The target was a bacterial YgiT-type zinc finger domain protein.

Target sequence: MKIKNRKKEYDYGECEICNTSMEEKYIKQDFWIRGELIVVEDVPAGVCPQCGEKVVKADVGRRITRLLENTERIAKAPKISVPTIKFDKEKTEV

Starting nanobody, numbered sequentially along the chain: EVQLVESGGGVVQPGGSLRLSCAASGFTIGENFMYWYRQAAGIERELIASIFINGLAMYVDSVKGRFTISRDNSENTMYLQMNSLRAEDTGLYYCAAINSQRDDSPEKIGYWGQGTLVTVSS

Structure prediction before any mutation:
Amino acid sequence: MKIKNRKKEYDYGECEICNTSMEEKYIKQDFWIRGELIVVEDVPAGVCPQCGEKVVKADVGRRITRLLENTERIAKAPKISVPTIKFDKEKTEV
Amino acid sequence: EVQLVESGGGVVQPGGSLRLSCAASGFTIGENFMYWYRQAAGIERELIASIFINGLAMYVDSVKGRFTISRDNSENTMYLQMNSLRAEDTGLYYCAAINSQRDDSPEKIGYWGQGTLVTVSS
């Protein structure tokens, strides 16, 4: 009995912008939601090596949505420190 | 208030292309999760593509490689480029949005358009 509906690796196809074949990578995705920056790590995605376009499979997209809606899990997640810098072209002390 | 208006549907031969538009008013598409659904006769609406707030795109297997979701935030419009169309792509195409700025339930579709008809006839 052969494996019927499953390729050995998922084919993300070609980048719509570049026509370059997409490569599977595990990436970080950042989202600004409800005034907070939330980073989802280790997301399997197709990534264009030439222009950086990214696409995910449907089940991956649905899981991201579910992760982002779980506010209690987000609150307990590990934190990283991120510098924040206000845009302030230059100060003239007077 | 909030409106989503689809356009760009029509009759096309197999192998042809169409570009659908979803114009939004009453909210900002770049601040919301946006979706394309389609509905063939006698079938429930099915999700086919999504674009997340950060621009990440998602496609179901049946359209992957043929359809491309995109948006233009300055025009407050989302698009679906549909290439290599097949007879089974025939149906009503809806755009939908979920308000990601508030709720604990971002999967719940809050707004729908009226749909635009795509017919792929041989």

All structures and effects on binding described here were computed rather than measured.

## Round 1: E107L

The CDR3 change E107L ranked about level with the starting design, which remained the running best. Binder E107 had sat near another negative charge, target E69. Leucine removed that pairing and lay against target I33 and L68, but this apparently suitable hydrophobic contact brought no clear advantage.

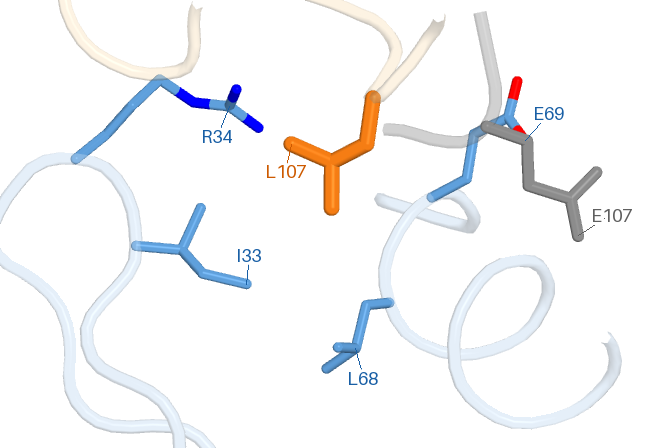
E107L among target I33, R34, L68 and E69, with the old binder overlaid on the new pose (old side chain gray, new side chain orange, target residues blue). In every panel, a dashed line is a polar contact in that particular model; a bond that most other predictions lack is treated as absent in the text.

## Round 2: L56W/P106H

L56W/P106H ranked far worse than the running best. In CDR2, binder L56 had rested against target Q29, K54 and V56, whereas P106 in CDR3 had no consistent contact. The variant could not be placed reliably on the target. Tryptophan may have been too bulky for the leucine's site, although its effect could not be separated from the loss of the loop-stiffening proline.

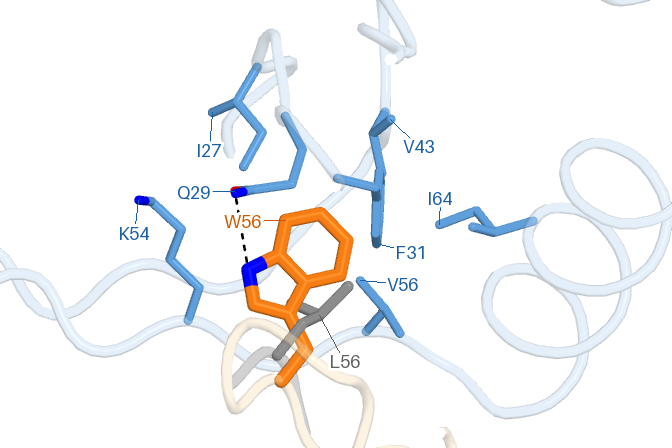
L56W with surrounding target residues, including Q29, F31, K54 and V56.

## Round 3: F33T/N54T

With F33T/N54T, the design ranked far worse. F33 in binder CDR1 had contacted target I33 and L68, while N54 in CDR2 had hydrogen-bonded to the backbone of target D30 and leaned on F31. The new binding arrangement was uncertain. Threonine probably lacked the reach to replace the aromatic ring or the amide, but either change could have caused the decline.

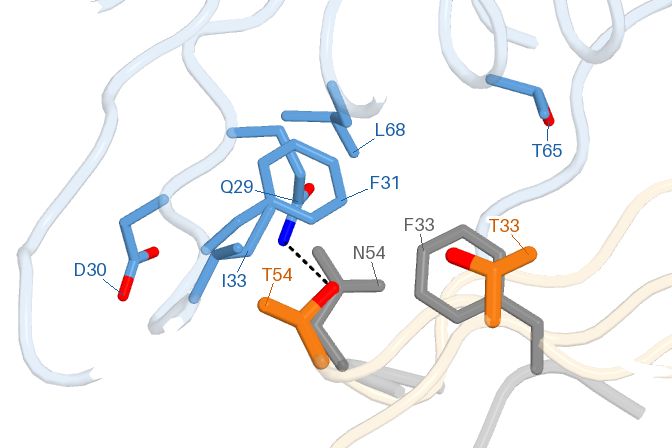
F33T/N54T with target Q29, D30, F31, I33, T65 and L68.

## Round 4: A57S/M58V

The paired CDR2 changes A57S/M58V ranked worse than the running best. Binder A57 had shared a backbone hydrogen bond with target V56, and binder M58 had lain across target V56 and A58. No dependable model of the new complex emerged. Serine added polarity and valine shortened a flexible nonpolar side chain, either of which might have loosened the modelled fit along the target strand.

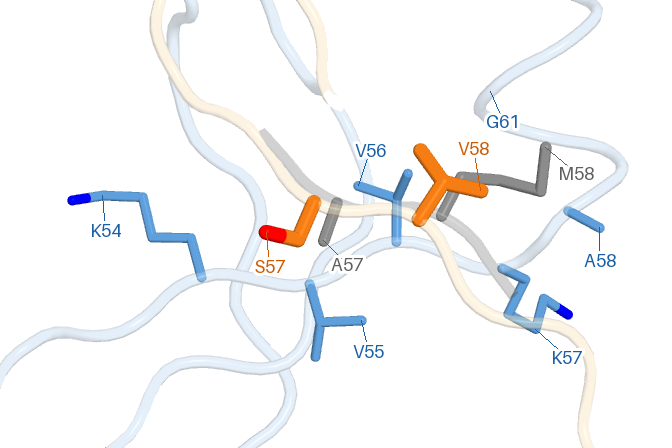
A57S/M58V beside target K54 through A58 and G61.

## Round 5: Q101Y/E107L

Combining two CDR3 changes, Q101Y/E107L, gave a design that ranked far worse. Binder Q101 had only grazed target R34, and binder E107 had been near target E69. The contacts of their replacements could not be established. Because E107L alone had been neutral, the likelier cause was the large tyrosine, by itself or in combination with the leucine.

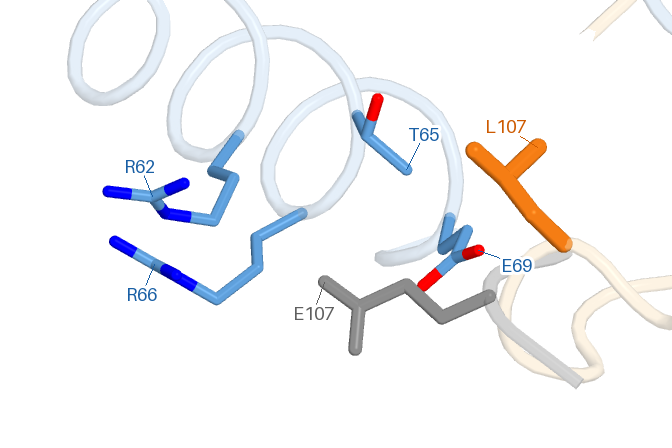
E107L with target R62, T65, R66 and E69.

## Round 6: N54Y/D104R

N54Y/D104R ranked far worse. Tyrosine removed the amide of binder N54, the residue that had hydrogen-bonded to the target D30 backbone. Arginine reversed the charge of D104 in CDR3, which had made only marginal contact with target T71. The variant's position on the target was unresolved, and neither change could be singled out.

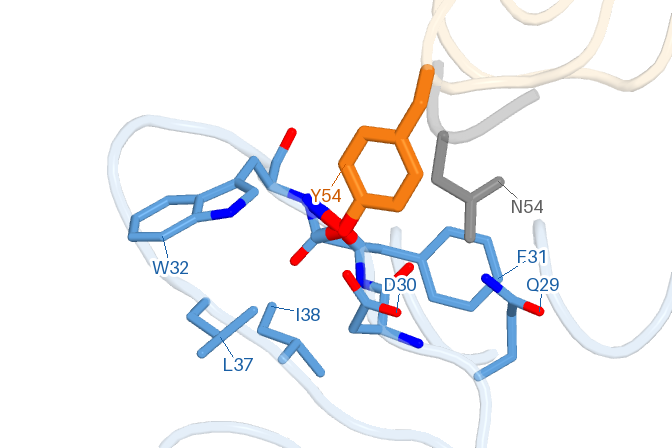
N54Y with target Q29 through W32, L37 and I38.

## Round 7: F52S/A57M

The F52S/A57M variant ranked far worse than the running best. In CDR2, the ring of binder F52 had covered target F31, G61 and I64, bridging a strand and a helix, while binder A57 had paired with the target V56 backbone. No trustworthy placement was obtained. Loss of the ring was a plausible cause, though the methionine may also have contributed.

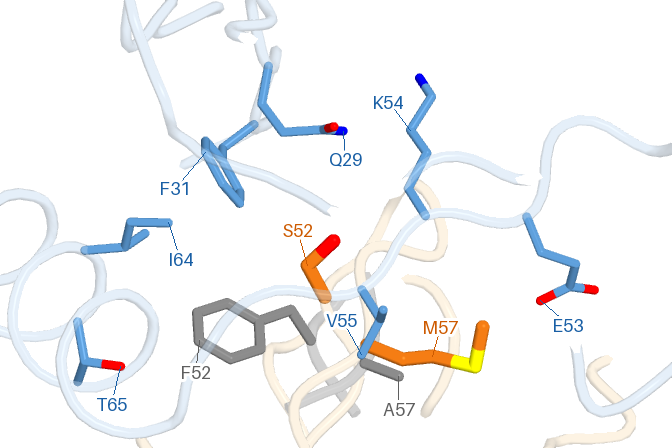
F52S/A57M with nearby target residues, including F31, K54, V55 and I64.

## Round 8: F52T

On its own, F52T ranked far worse. The binder lost the ring that had met target F31, G61 and I64, and its orientation became uncertain. This isolated change suggested that a small polar side chain could not adequately cover that nonpolar patch.

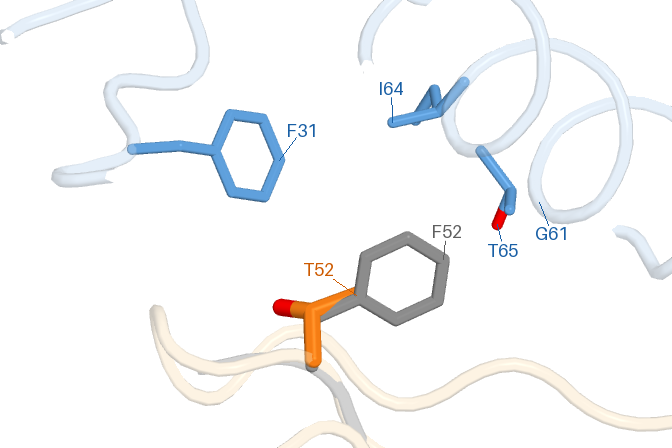
F52T overlaid on the earlier design's pose, with target F31, G61, I64 and T65.

## Round 9: D103S/E107D

D103S/E107D left the ranking essentially unchanged, and the starting design was kept. In CDR3, S103 made fuller contact with target R34 than D103 had, although it gave up a charge complementary to arginine. Binder D107, shorter than glutamate but still acidic, only brushed target E69. Together these small adjustments offered no net benefit.

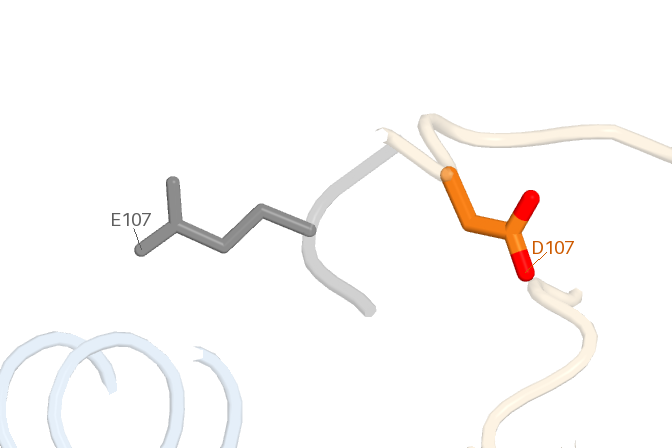
E107D with the old binder overlaid on the new pose and no target residue near enough to be drawn.

## Round 10: F52I

The single change F52I ranked far worse. Isoleucine kept this binder position hydrophobic, yet no reliable arrangement replaced the one in which F52 met target F31, G61 and I64. Taken with F52T, this implied that the site needed the size or flat aromatic face of phenylalanine as well as its nonpolar character.

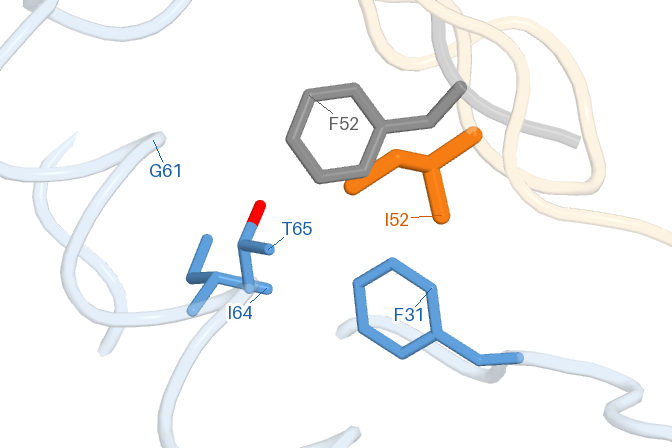
F52I with target F31, G61, I64 and T65.

## Round 11: A57V

A57V ranked far better and became the running best. Binder V57 kept the backbone hydrogen bond to target V56 and added a contact with target V55. Valine favors extended strands and offers more nonpolar surface than alanine, so it probably reinforced the pairing of CDR2 with the target strand. Elsewhere, binder Q101 gained a hydrogen bond to the target W32 backbone, and binder V60 lost contact with target A58.

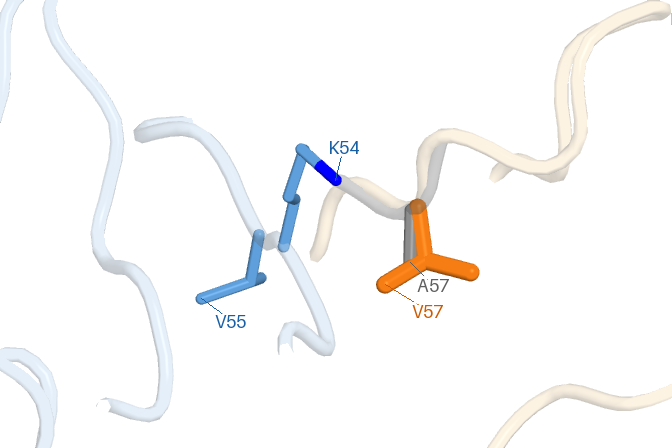
A57V beside target K54 and V55.

## Round 12: M58E

Added to the A57V design, M58E ranked far worse. Binder M58 had nestled against target V56, A58 and G61, whereas the glutamate variant could not be positioned with confidence. None of those target residues offers a compensating charge, so burying a carboxylate there would probably have been costly.

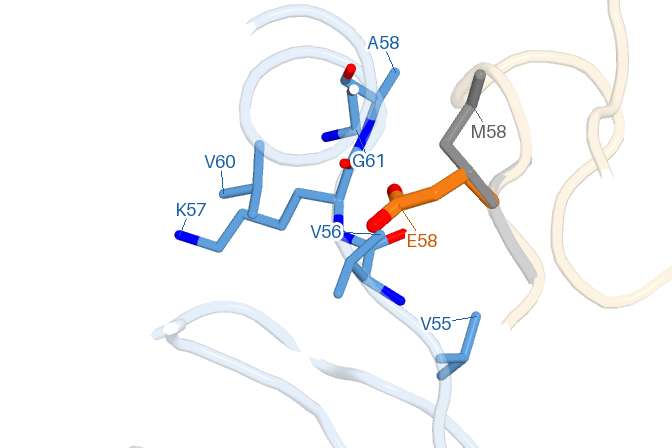
M58E overlaid on the earlier design's pose, with target residues including V56, A58 and G61.

## Round 13: L56I/P106A

L56I/P106A ranked far worse than the running best. Binder I56 touched the same target residues as leucine had, namely Q29, K54 and V56. Binder P106 had by now settled against target E69, which alanine scarcely reached. These modest differences did not explain so large a decline. Altered branching at position 56 or a more flexible CDR3 remained possible causes.

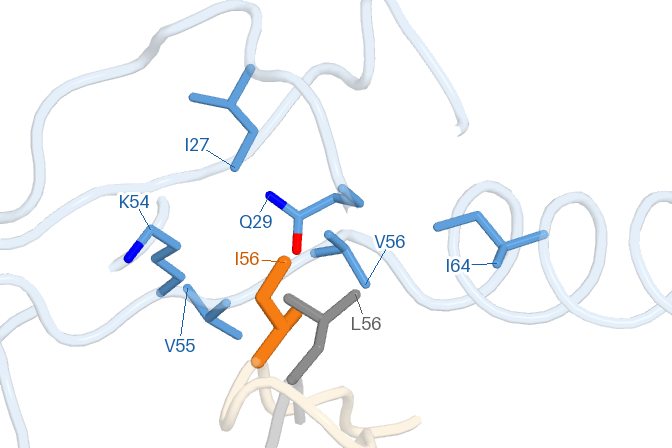
L56I among target I27, Q29, K54, V55, V56 and I64.

## Round 14: V57L/E107L

The design carrying V57L/E107L ranked better, and both changes were carried forward. Binder L57 retained the valine's interactions, reached target E53 and added a backbone hydrogen bond with target K54. Binder L107 lost the backbone hydrogen bond that E107 had made to target E69, but removed the like-charge pairing and lay against target I33, R34, L68 and E69. The earlier neutrality of E107L hinted at a role for L57, although neither change was isolated in this background.

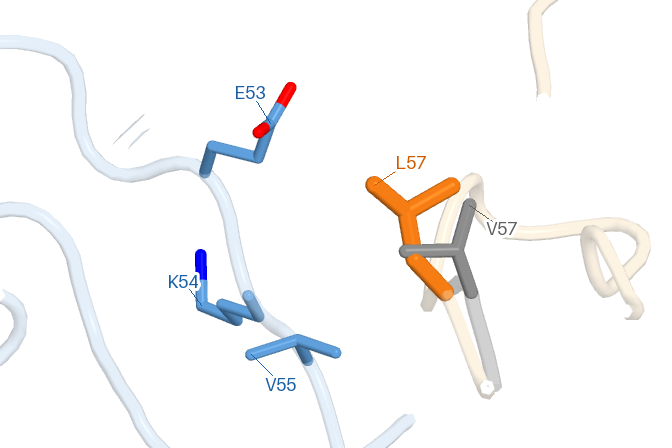
V57L beside target E53, K54 and V55.

## Round 15: L57W

With L57W, the design ranked far worse. Binder L57 had fitted against target E53 and V55 while its backbone bonded to target K54 and V56, but no credible complex was predicted with tryptophan. The large, rigid indole may have disturbed this close backbone pairing, suggesting a limit to useful bulk at the position.

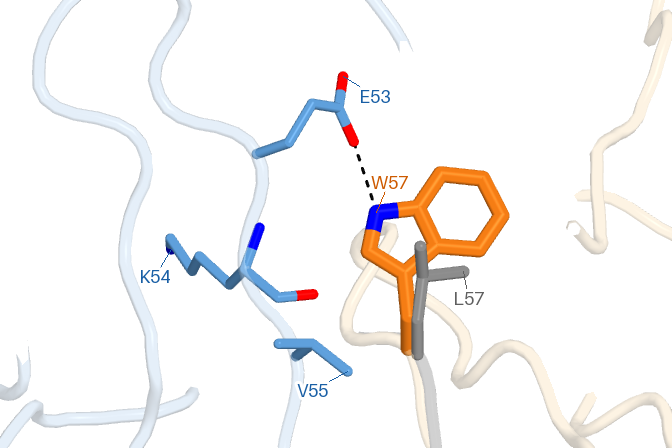
L57W with target E53, K54 and V55.

## Round 16: I53S/S100V

I53S/S100V ranked better and replaced the running best. In CDR3, S100 had only skimmed target I33 and R34, whereas V100 sat against I33 and formed a backbone-to-backbone hydrogen bond with R34. In CDR2, I53 had contacted target F31 and W32, while S53 kept just a light touch on F31. Binder K64 also gained a hydrogen bond to the target Y12 backbone, and binder F52 lost contact with target I64. The new CDR3 interactions plausibly outweighed the losses, but the two changes were not tested separately.

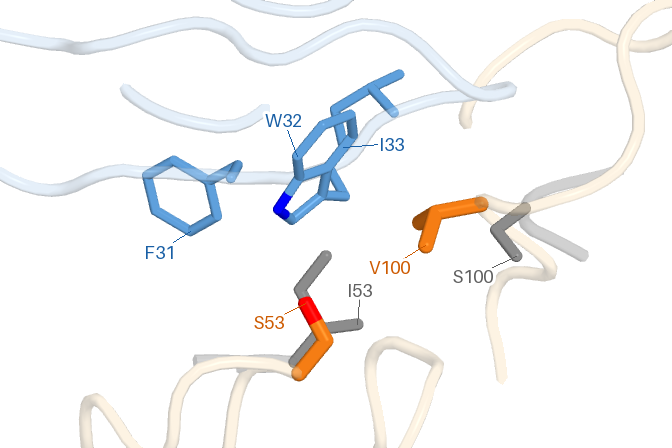
I53S/S100V with target F31, W32 and I33.

## Round 17: L56E

The change L56E ranked far worse. Binder L56 had occupied the space among target Q29, K54 and V56, and the glutamate variant had no well-defined placement. Although target K54 might seem a natural salt-bridge partner, the result suggested that nonpolar contact with its aliphatic stem and with target V56 mattered more.

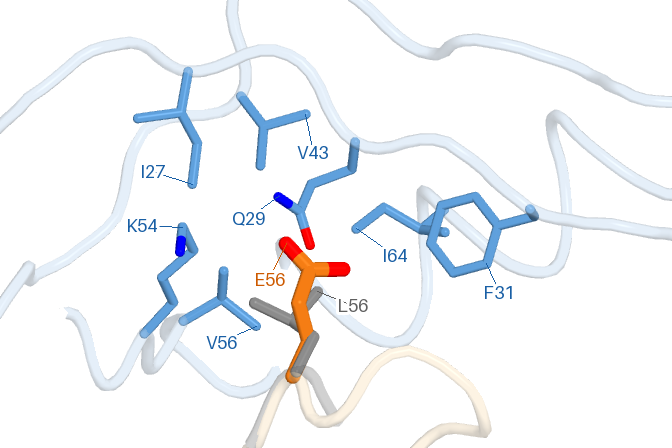
L56E overlaid on the earlier design's pose, with target residues including Q29, K54 and V56.

## Round 18: N54V/V100M

N54V/V100M ranked far worse than the running best. Binder V54 still touched target Q29 and F31, but lacked the asparagine's hydrogen bonds to Q29 and the D30 backbone. Binder M100 stayed against target I33 while losing the backbone bond to R34. Contacts of binder L56 with target Q29 and binder M58 with target G61 also disappeared, as did the bond from binder K64 to target Y12. Nonpolar contact apparently could not replace the hydrogen bonds, though each change's share was unknown.

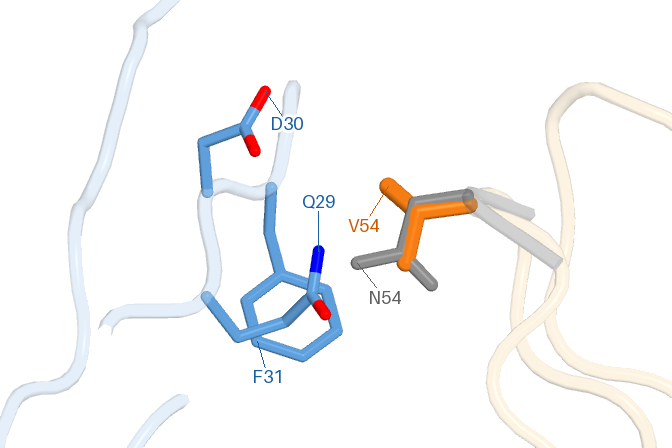
N54V beside target Q29, D30 and F31.

## Round 19: I98V

I98V ranked about the same as the running best and was not retained. In CDR3, I98 had made only glancing contact with target T65, and the shorter valine had no persistent target partner. That contact therefore seemed to contribute little.

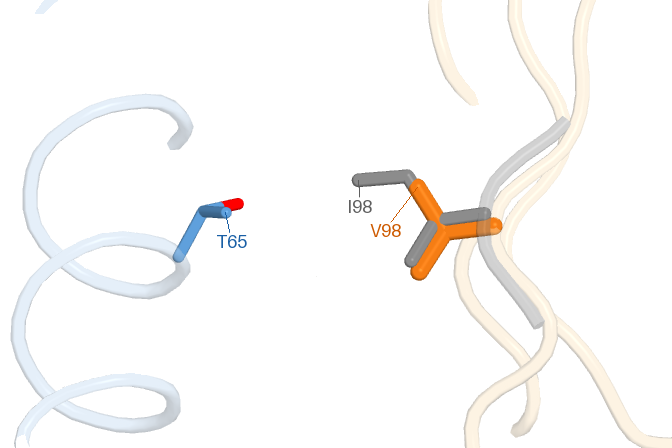
I98V with target T65.

## Final design and target preferences

The best design overall came from round 16 and ranked far better than the start, from which it differed by I53S/A57L/S100V/E107L. Its interface was predicted with confidence.

Final sequence: EVQLVESGGGVVQPGGSLRLSCAASGFTIGENFMYWYRQAAGIERELIASIFSNGLLMYVDSVKGRFTISRDNSENTMYLQMNSLRAEDTGLYYCAAINVQRDDSPLKIGYWGQGTLVTVSS

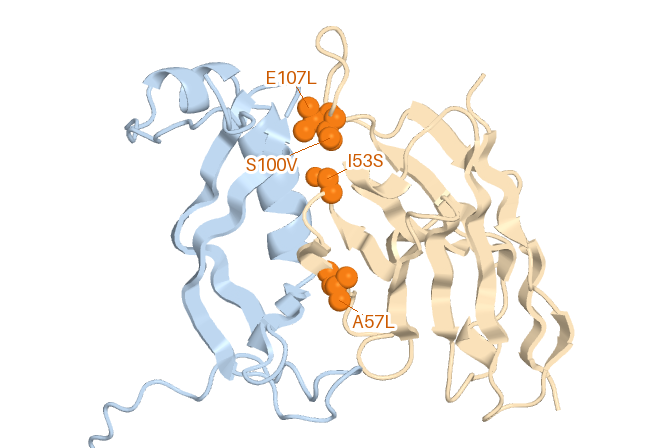
The final complex, with the target in pale blue, the binder in pale orange and the side chains that differ from the start as orange spheres.

The predictions favored a binder whose CDR2 paired its backbone with the target strand from E53 to V56. At binder position 57, they favored a medium-sized aliphatic side chain against target V55: valine gave the only gain traced to a single change, and leucine served in the best design. On either side, binder L56 and M58 supplied nonpolar contacts around target V56. The predictions also favored aromatic F52 against target F31 and G61. Binder F33, on target F31, I33 and L68, and N54, hydrogen-bonded to target Q29 and D30, appeared worth keeping, although both were only varied alongside other changes.

In CDR3, the preferred design placed hydrophobic V100 and L107 around target I33, with backbone hydrogen bonds from binder V100 and S105 to target R34. Support for V100 and L107, as for S53 in CDR2, came only from paired changes. Framework D61 and K64 bonded to target Y10 and Y12, respectively, but were never varied.

The predictions disfavored smaller, nonaromatic replacements for binder F52, negative charge at positions 56 and 58, and tryptophan at 57. Less certainly, since the evidence came from paired changes, they also disfavored tryptophan or isoleucine at 56 and tyrosine at 101.